# Recognition of a DUF4442 domain-containing protein by a three-helix minibinder

A lone tryptophan sits on a strand in the binding site of the target, a DUF4442 domain-containing protein. The site also holds leucines, methionines, alanines and a few charged residues.

Target sequence: MSSEFPGDPAPPDPAPPWPPSLPVGNIPAMTTEQMPIGDMLAATVPMVRTLNLEFLETTADRAVLRLPDQPDYHNHIAGPHAGAMFTLAESASGAIVLTAFGDQLSRAVPLAVRAEIDYKKVAKGPVTATATLGRPAVDVVAELDAGGRPEFPVTIEIQRESDGAVTGVMTVVWTLRPNS

Starting binder, 65 residues: SAEEFKRFERAAEVAREVIAENPDIDMFYNDVAILAAIRRAFEENGGKPSDEDVARVIADVLKRN

Here is the predicted structure of the unmutated complex.
């Protein structure tokens, strides 16, 4: 929509100023053999599709999801409904469990034990949820290897895109239940 | 891919049928567990599990108390 104004000293041939640090080589290949976590969740969880959740980062260290600004999911002041924010954060929690412990899931079932959310500043416009593990994954796996039934928290921060302010914080406690 | 997406969609339908036949108290927070079980069924069956393959893995997960 906006065009560059005439007379601006724009570069005559600006290659896109893409930072070289964009993780093009680290993005999982979109092949028939490997399906991204976001696509698996959208395929199996109708509410992920309905809310149009966007999966911005899904690594073993972090999951970052985005809830677009959508009038159908607004509250009374045209911000995202608190229930939509809950679903966004819960989905981010599930995403990091699936990525961080994906290689353990043939031998253990991930189960959510409890969840709580604190709503903070007012949410307006798009929001993101960033999920991180509250224990190192290696320690959780070591406990499972030792025949235990580990528990670990996942912390999820919800931030509004406009200024980065935290609009909510969720904690989900998970366990890995060994198969037999 | 669109084919993989449809296979996961179908697996989720099978899982819902199995769950409906086994109304266990763990149903509320099983969506990640069910996806993990579906992934297990895919891994064990070369990425193309039959409906019976999916149902068997789901039932195994649900038998755990």
């Amino acid at each position: 929509m906006s065009s560059e104004f005439p007379g601006d000293p724009a570069p005559p041939d600006p290659a896109p100023p893409w930072p070289p640090s964009l993780p093009v080589g680290n993005i999982p290949a979109m092949t028939t053999e490997q399906m991204p976590i976001g696509d698996m969740l959208a395929a199996t969880v109708p509410m992920v599709r309905t809310l149009n959740l966007e999966f911005l980062e899904t690594t073993a260290d972090r999951a970052v999801l985005r809830l677009p600004d959508q009038p159908d999911y607004h509250n009374h002041i045209a911000g995202p409904h608190a229930g939509a924010m809950f679903t966004l954060a819960e989905s981010a929690s599930g995403a990091i469990v699936l990525t961080a412990f994906g290689d353990q899931l043939s031998r253990a079932v991930p189960l959510a034990v409890r969840a709580e959310i604190d709503y903070k500043k007012v949410a307006k416009g798009p929001v993101t949820a960033t999920a991180t593990l509250g224990r190192p994954a290696v320690d959780v796996v070591a406990e499972l290897d030792a025949g235990g039934r580990p528990e670990f928290p996942v912390t999820i921060e919800i931030q509004r895109e406009s200024d980065g302010a935290v609009t909510g914080v969720m904690t989900v406690v998970w366990t890995l239940r060994p198969n037999s | 891919s669109a084919e993989e997406f449809k296979r996961f969609e179908r697996a989720a339908e099978v899982a819902r049928e199995v769950i409906a036949e086994n109304p266990d108290i763990d149903m509320f927070y099983n969506d990640v567990a069910i996806l993990a079980a579906i992934r297990r069924a895919f891994e064990e069956n070369g990425g193309k599990p039959s409906d019976e393959d999916v149902a068997r893995v789901i039932a195994d997960v649900l038998k755990r108390n």

Every structure and effect here comes from comparing computed models, with nothing measured. Each mutant is made from the working design, the best binder up to that point.

## Glutamine in place of Glu9, valine in place of Tyr29, glycine in place of Ala36

The binder's Glu9 rests on target Ala43, Tyr29 grazes target Ala112, and Ala36 lies against target Leu105 and Pro110. After these edits, predicted affinity is about the same, and the working design stands. Gln9 keeps its contact, Val29 has no lasting partner, and Gly36 only brushes target Leu98 and Leu105.

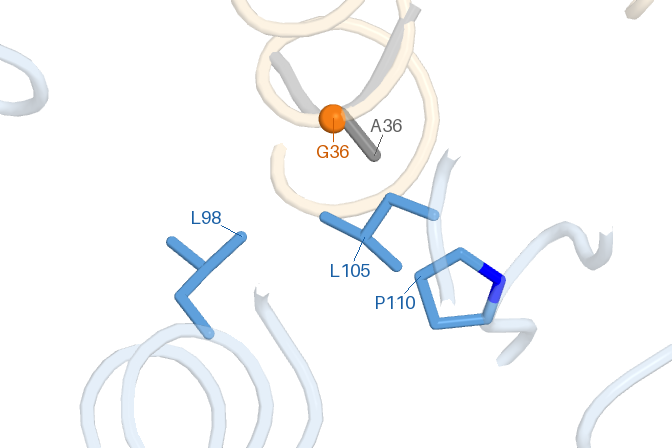
Glycine in place of Ala36 near target Leu98, Leu105 and Pro110, with the old residue gray, the new orange and the target's blue. Dashes in these pictures mark polar contacts in a single prediction; only those that persist from model to model count as bonds in the text.

## Aspartate in place of Glu9, threonine in place of Ala12, arginine in place of Tyr29

The original residues meet target Ala43, Thr44 and, faintly, Ala112, respectively. Within the binder, these changes greatly decrease predicted affinity and are dropped. The mutant cannot be placed reliably on the target, and no single edit can be blamed.

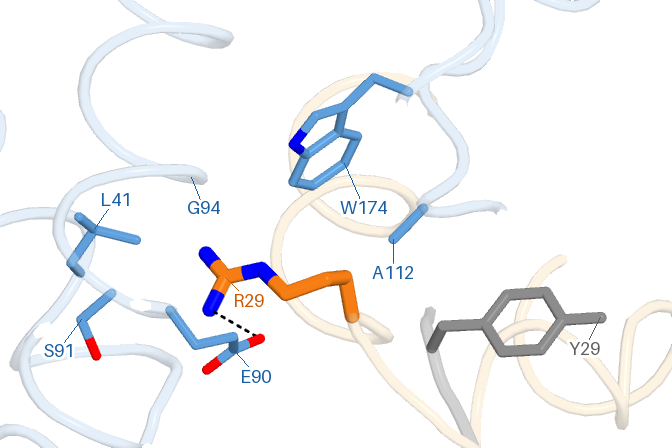
Arginine in place of Tyr29, with target Glu90, Ala112 and Trp174.

## Glutamate in place of Asp60

Asp60, on the binder's third helix, has no lasting target contact. This mutant's predicted engagement likely fades, so it is set aside. Its position on the target is uncertain, and the contacts do not explain the loss.

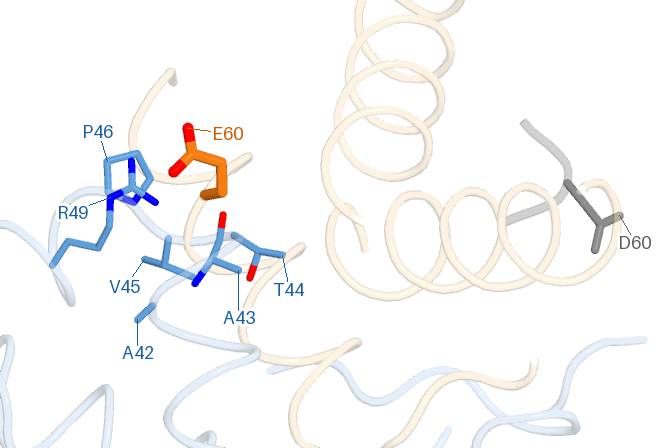
Glutamate in place of Asp60, overlaid on the earlier pose, with target Thr44, Val45 and Arg49.

## Histidine in place of Glu4, glutamine in place of Val32, lysine in place of Arg64

The binder's Glu4 skims target Thr32, Glu33 and Met35. Val32 nestles against target Leu98, Pro110 and Trp174, while Arg64 touches target Asn179 near the like-charged Arg177. The combination reads as a large predicted loss for binding and is discarded. No dependable complex emerges. A polar amide may suit the greasy surroundings of position 32 poorly, but that edit is not isolated.

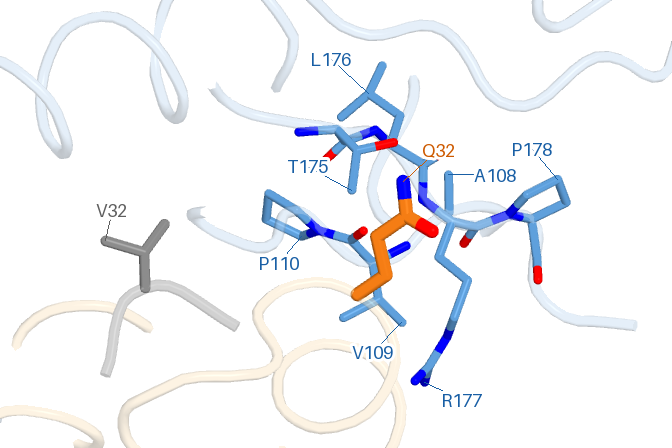
Glutamine in place of Val32, overlaid on the earlier pose, with target Val109, Pro110 and Arg177.

## Valine in place of Phe5, lysine in place of Asp31, leucine in place of Val32

The binder's Phe5 covers target Ala42 and Ala43, Asp31 lies near the like charge of target Glu90, and Val32 meets the patch around target Trp174. For this mutant, predicted affinity falls far below that of the working design, which stays. No clear binding mode remains. Lysine could relieve the repulsion, but any benefit may be outweighed by reshaping the hydrophobic contacts.

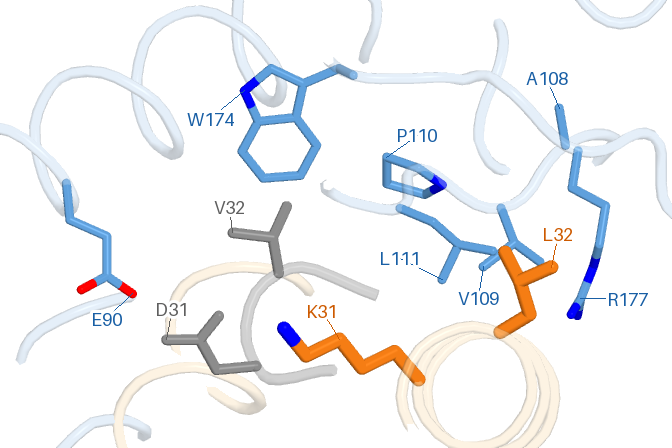
Leucine in place of Val32 and lysine in place of Asp31, overlaid on the earlier pose, with target Glu90, Pro110 and Trp174.

## Glutamate in place of Ser1

Ser1, at the binder's tip, makes no persistent contact. Owing to this edit, the modelled complex weakens, and serine is kept. The mutant's placement is unresolved, and the contacts offer no reason.

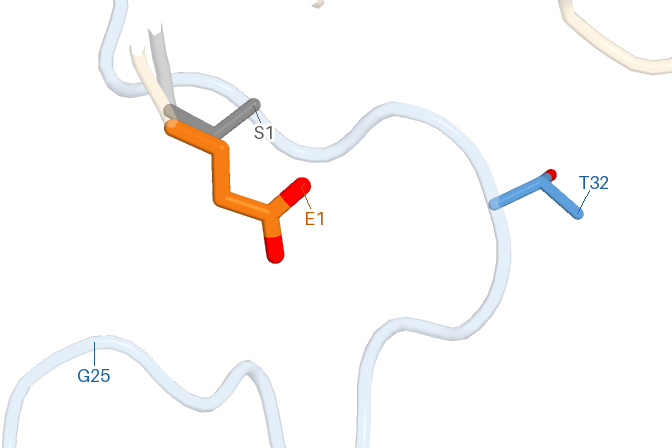
Glutamate in place of Ser1, with target Gly25 and Thr32.

## Tyrosine in place of Val32, leucine in place of Glu43, glutamate in place of Asp60

On the binder's second helix, Val32 touches target Leu98, Pro110 and Trp174, while Glu43, like Asp60 on the third, has no regular partner. After these edits, predicted affinity is much higher, and all three enter the working design.

The binder shifts. Tyr32 lies against target Glu90, Gly94 and Trp174 and hydrogen-bonds to the glutamate. Leu43 meets target Met30, Thr32 and Met35, and binder Arg39 gains a hydrogen bond to the backbone of target Met35. Tyrosine plausibly suits a mixed surface, offering both a ring and a hydroxyl, while leucine suits the methionines. Neither can be credited alone. Glu60 still has no steady contact and was unfavorable by itself.

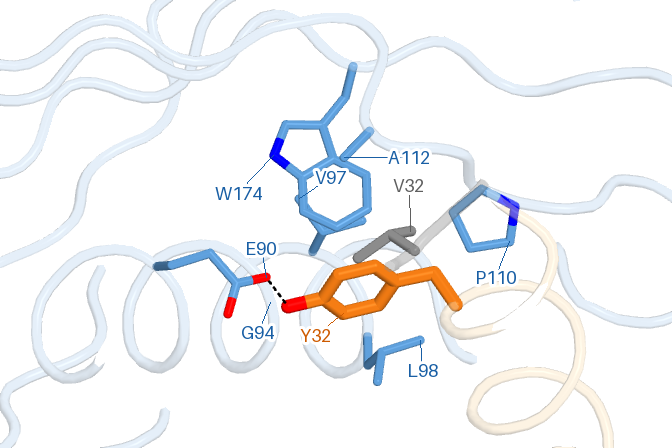
Tyrosine in place of Val32, with target Glu90, Gly94 and Trp174.

## Alanine in place of Leu35

Leu35, on the binder's second helix, presses against target Met40, Leu41 and Val45. This change sharply decreases the binder's predicted affinity and is rejected. The mutant finds no reliable seat, suggesting that this working design depends on leucine's hydrophobic bulk there.

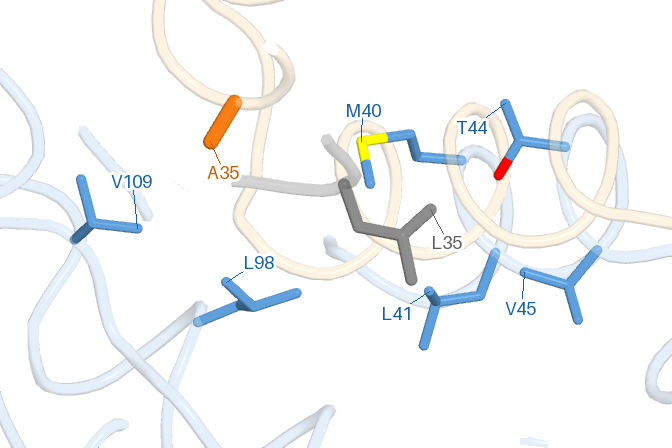
Alanine in place of Leu35, overlaid on the earlier pose, with target Met40, Leu41 and Val45.

## Phenylalanine in place of Tyr29, threonine in place of Arg39, asparagine in place of Arg40

The binder's Tyr29 now touches target Leu111, and Arg40 meets target Leu105 and Ser106. Arg39 stretches across target Met35, Ile37, Met40, Leu98 and Leu105, hydrogen-bonding to the backbones of Met35 and Leu98. The mutant's modelled engagement likely fades severely, and the edits are dropped. Its contacts cannot be assigned. Threonine may be too short to span that hydrophobic cluster, though the other edits could contribute.

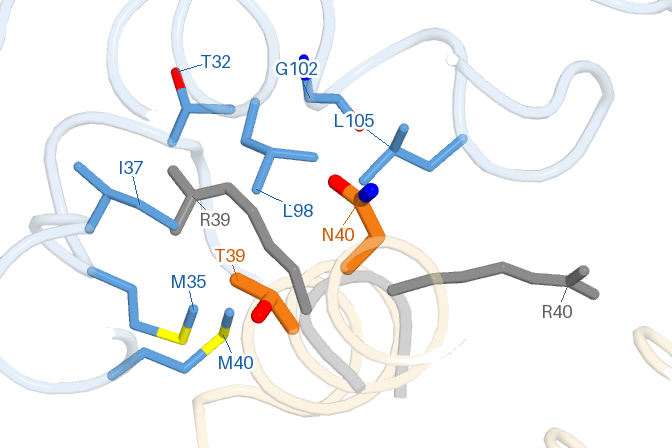
Threonine in place of Arg39 and asparagine in place of Arg40, overlaid on the earlier pose, with target Met35, Leu98 and Leu105.

## Alanine in place of Val61

Val61, on the binder's third helix, leans on target Val109 and hydrogen-bonds through its backbone to target Arg177. The edit amounts to a predicted loss for binding, so valine stays. Ala61 retains the hydrogen bond but no longer reaches Val109, which suggests that the side-chain packing matters.

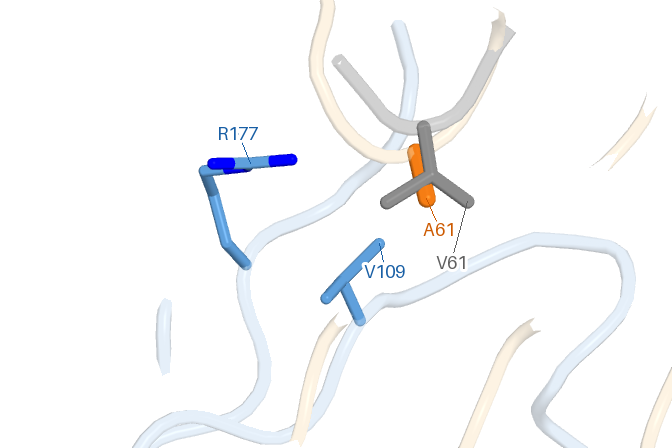
Alanine in place of Val61, with target Val109 and Arg177.

## Leucine in place of Phe42

The binder's Phe42 rests on target Met35. For this mutant, computed affinity falls steeply, leaving the working design unchanged. No trustworthy arrangement results. Aromatic rings pair well with methionine sulfur, and leucine may lose that interaction or disturb the binder's own packing.

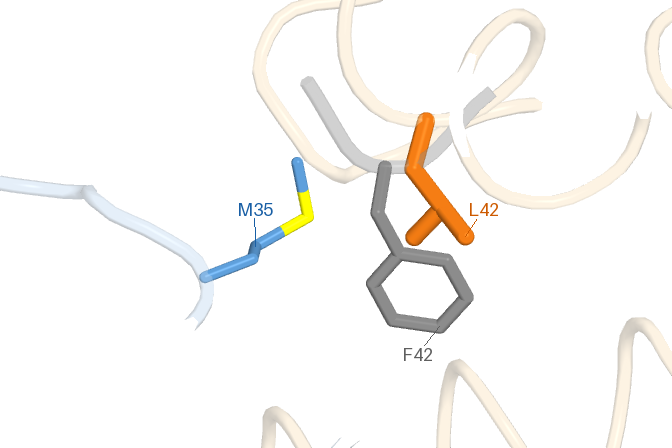
Leucine in place of Phe42, with target Met35.

## Valine in place of Ile38

The binder's Ile38 only grazes target Met40. Owing to this edit, the predicted complex weakens greatly, and isoleucine is retained. The binder's placement becomes uncertain. So faint a contact does not explain the loss; Ile38 may instead support the helical bundle.

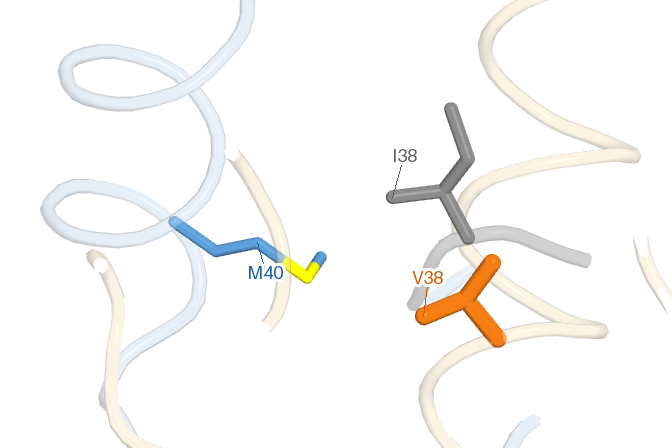
Valine in place of Ile38, with target Met40.

## Methionine in place of Arg39

The binder's Arg39 spans target Met35, Ile37, Met40, Leu98 and Leu105 while hydrogen-bonding to the target backbone. After this edit, predicted affinity is higher, and the mutant becomes the working design.

Met39 covers the same residues without the hydrogen bonds. A long, uncharged chain probably fits this cluster without the cost of stripping water from a charge. Elsewhere, binder Phe8, Ala36 and Leu43 gain contact with target Pro36, Leu105 and Thr31, respectively, while binder Leu35 loses its packing against target Met40.

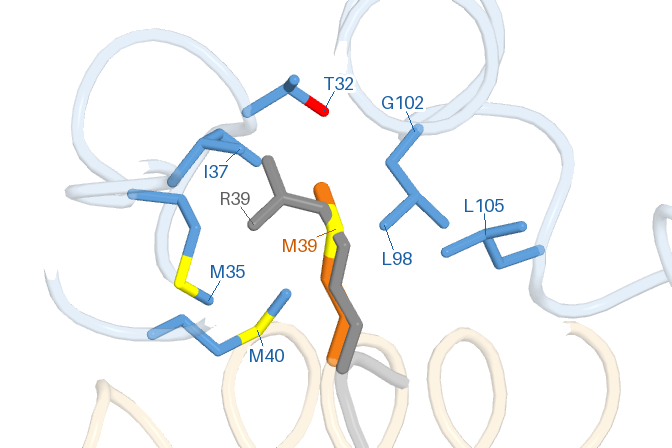
Methionine in place of Arg39, with target Met35, Ile37, Met40, Leu98 and Leu105.

## Alanine in place of Leu35, alongside Met39

The binder's Leu35 now rests only on target Val45. This time the change leaves predicted affinity essentially unaltered, and the working design keeps leucine. Ala35 skims target Met40, Leu41 and Thr44. Binder Phe5, Asp31 and Ile38 pick up target Asp39, Val45 and Thr44, respectively, while Tyr32 loses a hydrogen bond to the backbone of target Glu90. Leucine apparently matters less once Met39 is present, so an edit's cost can depend on its neighbors.

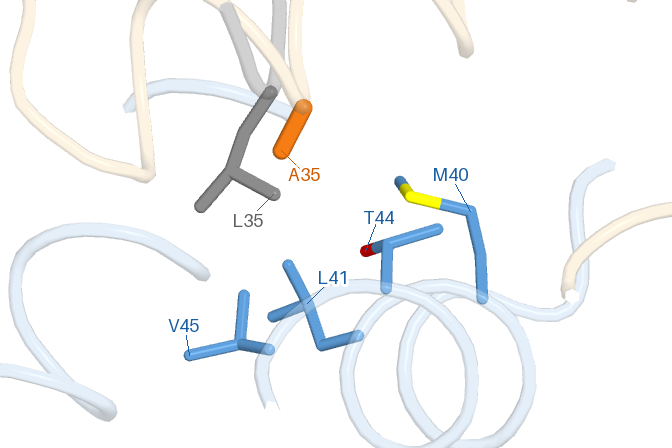
Alanine in place of Leu35, with target Met40, Leu41, Thr44 and Val45.

## Leucine in place of Glu4, tyrosine in place of Phe5, valine in place of Tyr32

The binder's Glu4 sits near the like charge of target Asp39, Phe5 covers target Ala42 and Ala43, and Tyr32 hydrogen-bonds to the side chain and backbone of target Glu90. The mutant's predicted engagement likely fades, and it is not kept.

The binder shifts, bringing Leu4 against target Gln34 and Met35, while Tyr5 hydrogen-bonds to the backbone of target Ala42. Val32 touches target Gly94, Leu98, Pro110 and Trp174 but cannot bond to Glu90. That lost link is a plausible cause, though not an isolated one.

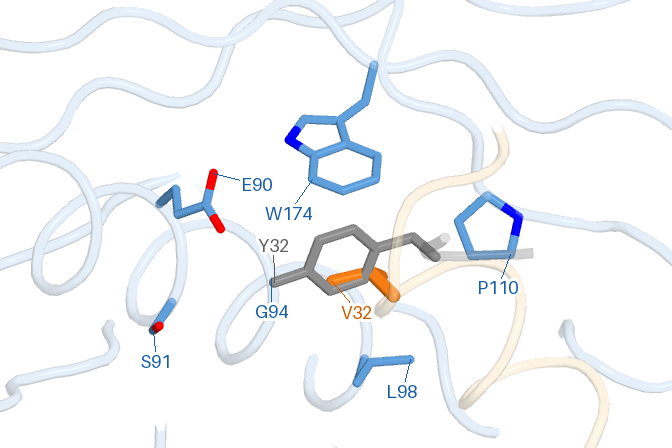
Valine in place of Tyr32, with target Glu90, Leu98, Pro110 and Trp174.

## Tryptophan in place of Arg64

Arg64, near the binder's end, lies close to the like-charged target Arg177. The edit looks like a non-event for predicted binding and is not adopted. Trp64 removes the repulsion and rests on target Asn179, so this edge of the interface probably contributes little.

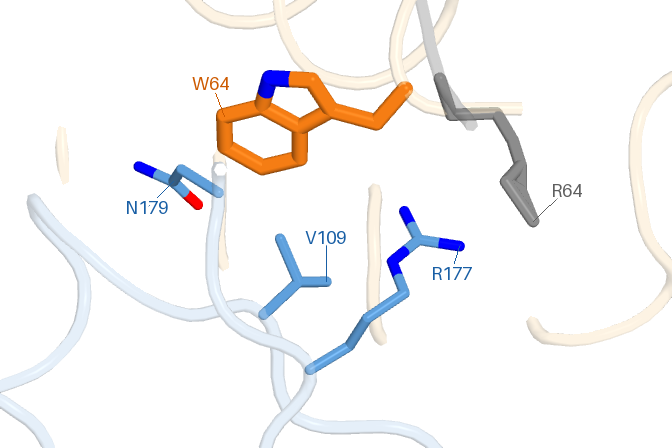
Tryptophan in place of Arg64, with target Val109, Arg177 and Asn179.

## Arginine in place of Phe28, glutamine in place of Ala33, arginine in place of Leu43

The binder's loop residue Phe28 covers target Leu111, Ala33 brushes target Val109 through Leu111, and Leu43 meets target Met30, Thr31 and Met35. For this mutant, expected affinity falls far below that of the working design, which stands.

Arg28 has no stable partner, although Gln33 reaches target Leu111. Arg43 hydrogen-bonds to target Thr32 and the backbones of Met30 and Gly102, but leaves Met35. Binder Gly46 also loses its backbone bond to target Pro28. The new polar links seemingly fail to repay lost hydrophobic packing, though the edits' effects cannot be separated.

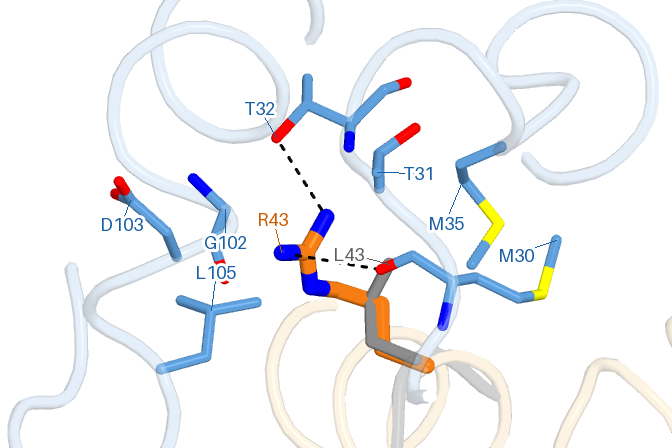
Arginine in place of Leu43, with target Met30, Thr32, Met35 and Gly102.

## Glycine in place of Ala36

The binder's Ala36 fits against target Leu105 and Pro110. Owing to this edit, the modelled complex weakens, and alanine stays. Gly36 merely grazes target Leu98 and Leu105, and the backbone bonds from binder Leu43 and Gly46 to target Met30 and Pro28 disappear. Glycine may loosen both the packing and the helix. The starting design lacks those bonds, which may explain why it tolerates glycine, although companion edits cloud that comparison.

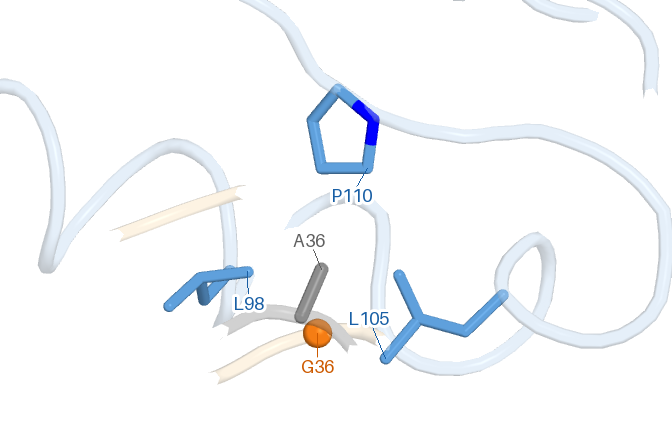
Glycine in place of Ala36, with target Leu98, Leu105 and Pro110.

## The final design

The best design carries tyrosine in place of Val32, methionine in place of Arg39, leucine in place of Glu43 and glutamate in place of Asp60. It is predicted to bind far better than the start, with a confidently modelled interface.

Final sequence: SAEEFKRFERAAEVAREVIAENPDIDMFYNDYAILAAIMRAFLENGGKPSDEDVARVIAEVLKRN

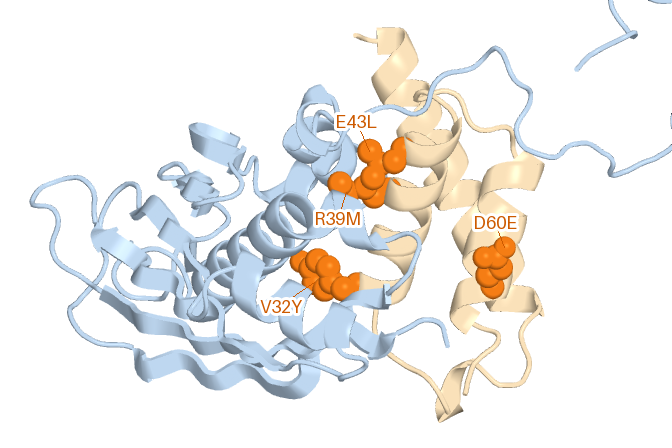
The whole final complex, with the target pale blue, the binder pale orange and the changed side chains as orange spheres.

## What this target wants from a binder

The predictions favor a largely hydrophobic face on the binder's second helix. Position 39 does best with a long, uncharged chain across the target's methionines and leucines. Tyrosine at 32, beside target Trp174 and bonded to Glu90, and leucine at 43, against target Met30 and Met35, are favored together. Support comes from the binder's small Ala36, aromatic Phe42, Ile38, and a Val61 large enough to reach target Val109. Binder Phe5, Phe8 and Phe28 add aromatic contacts, though none is tested alone.

The predictions disfavor trimming binder positions 36, 38, 42 and 61 and, less certainly, putting short polar or charged residues on the hydrophobic face. Bulk at 35 matters with Arg39 but little with Met39, and position 64 tolerates tryptophan. Extra hydrogen bonds or relief of a like-charge pairing are not enough by themselves to improve predicted binding.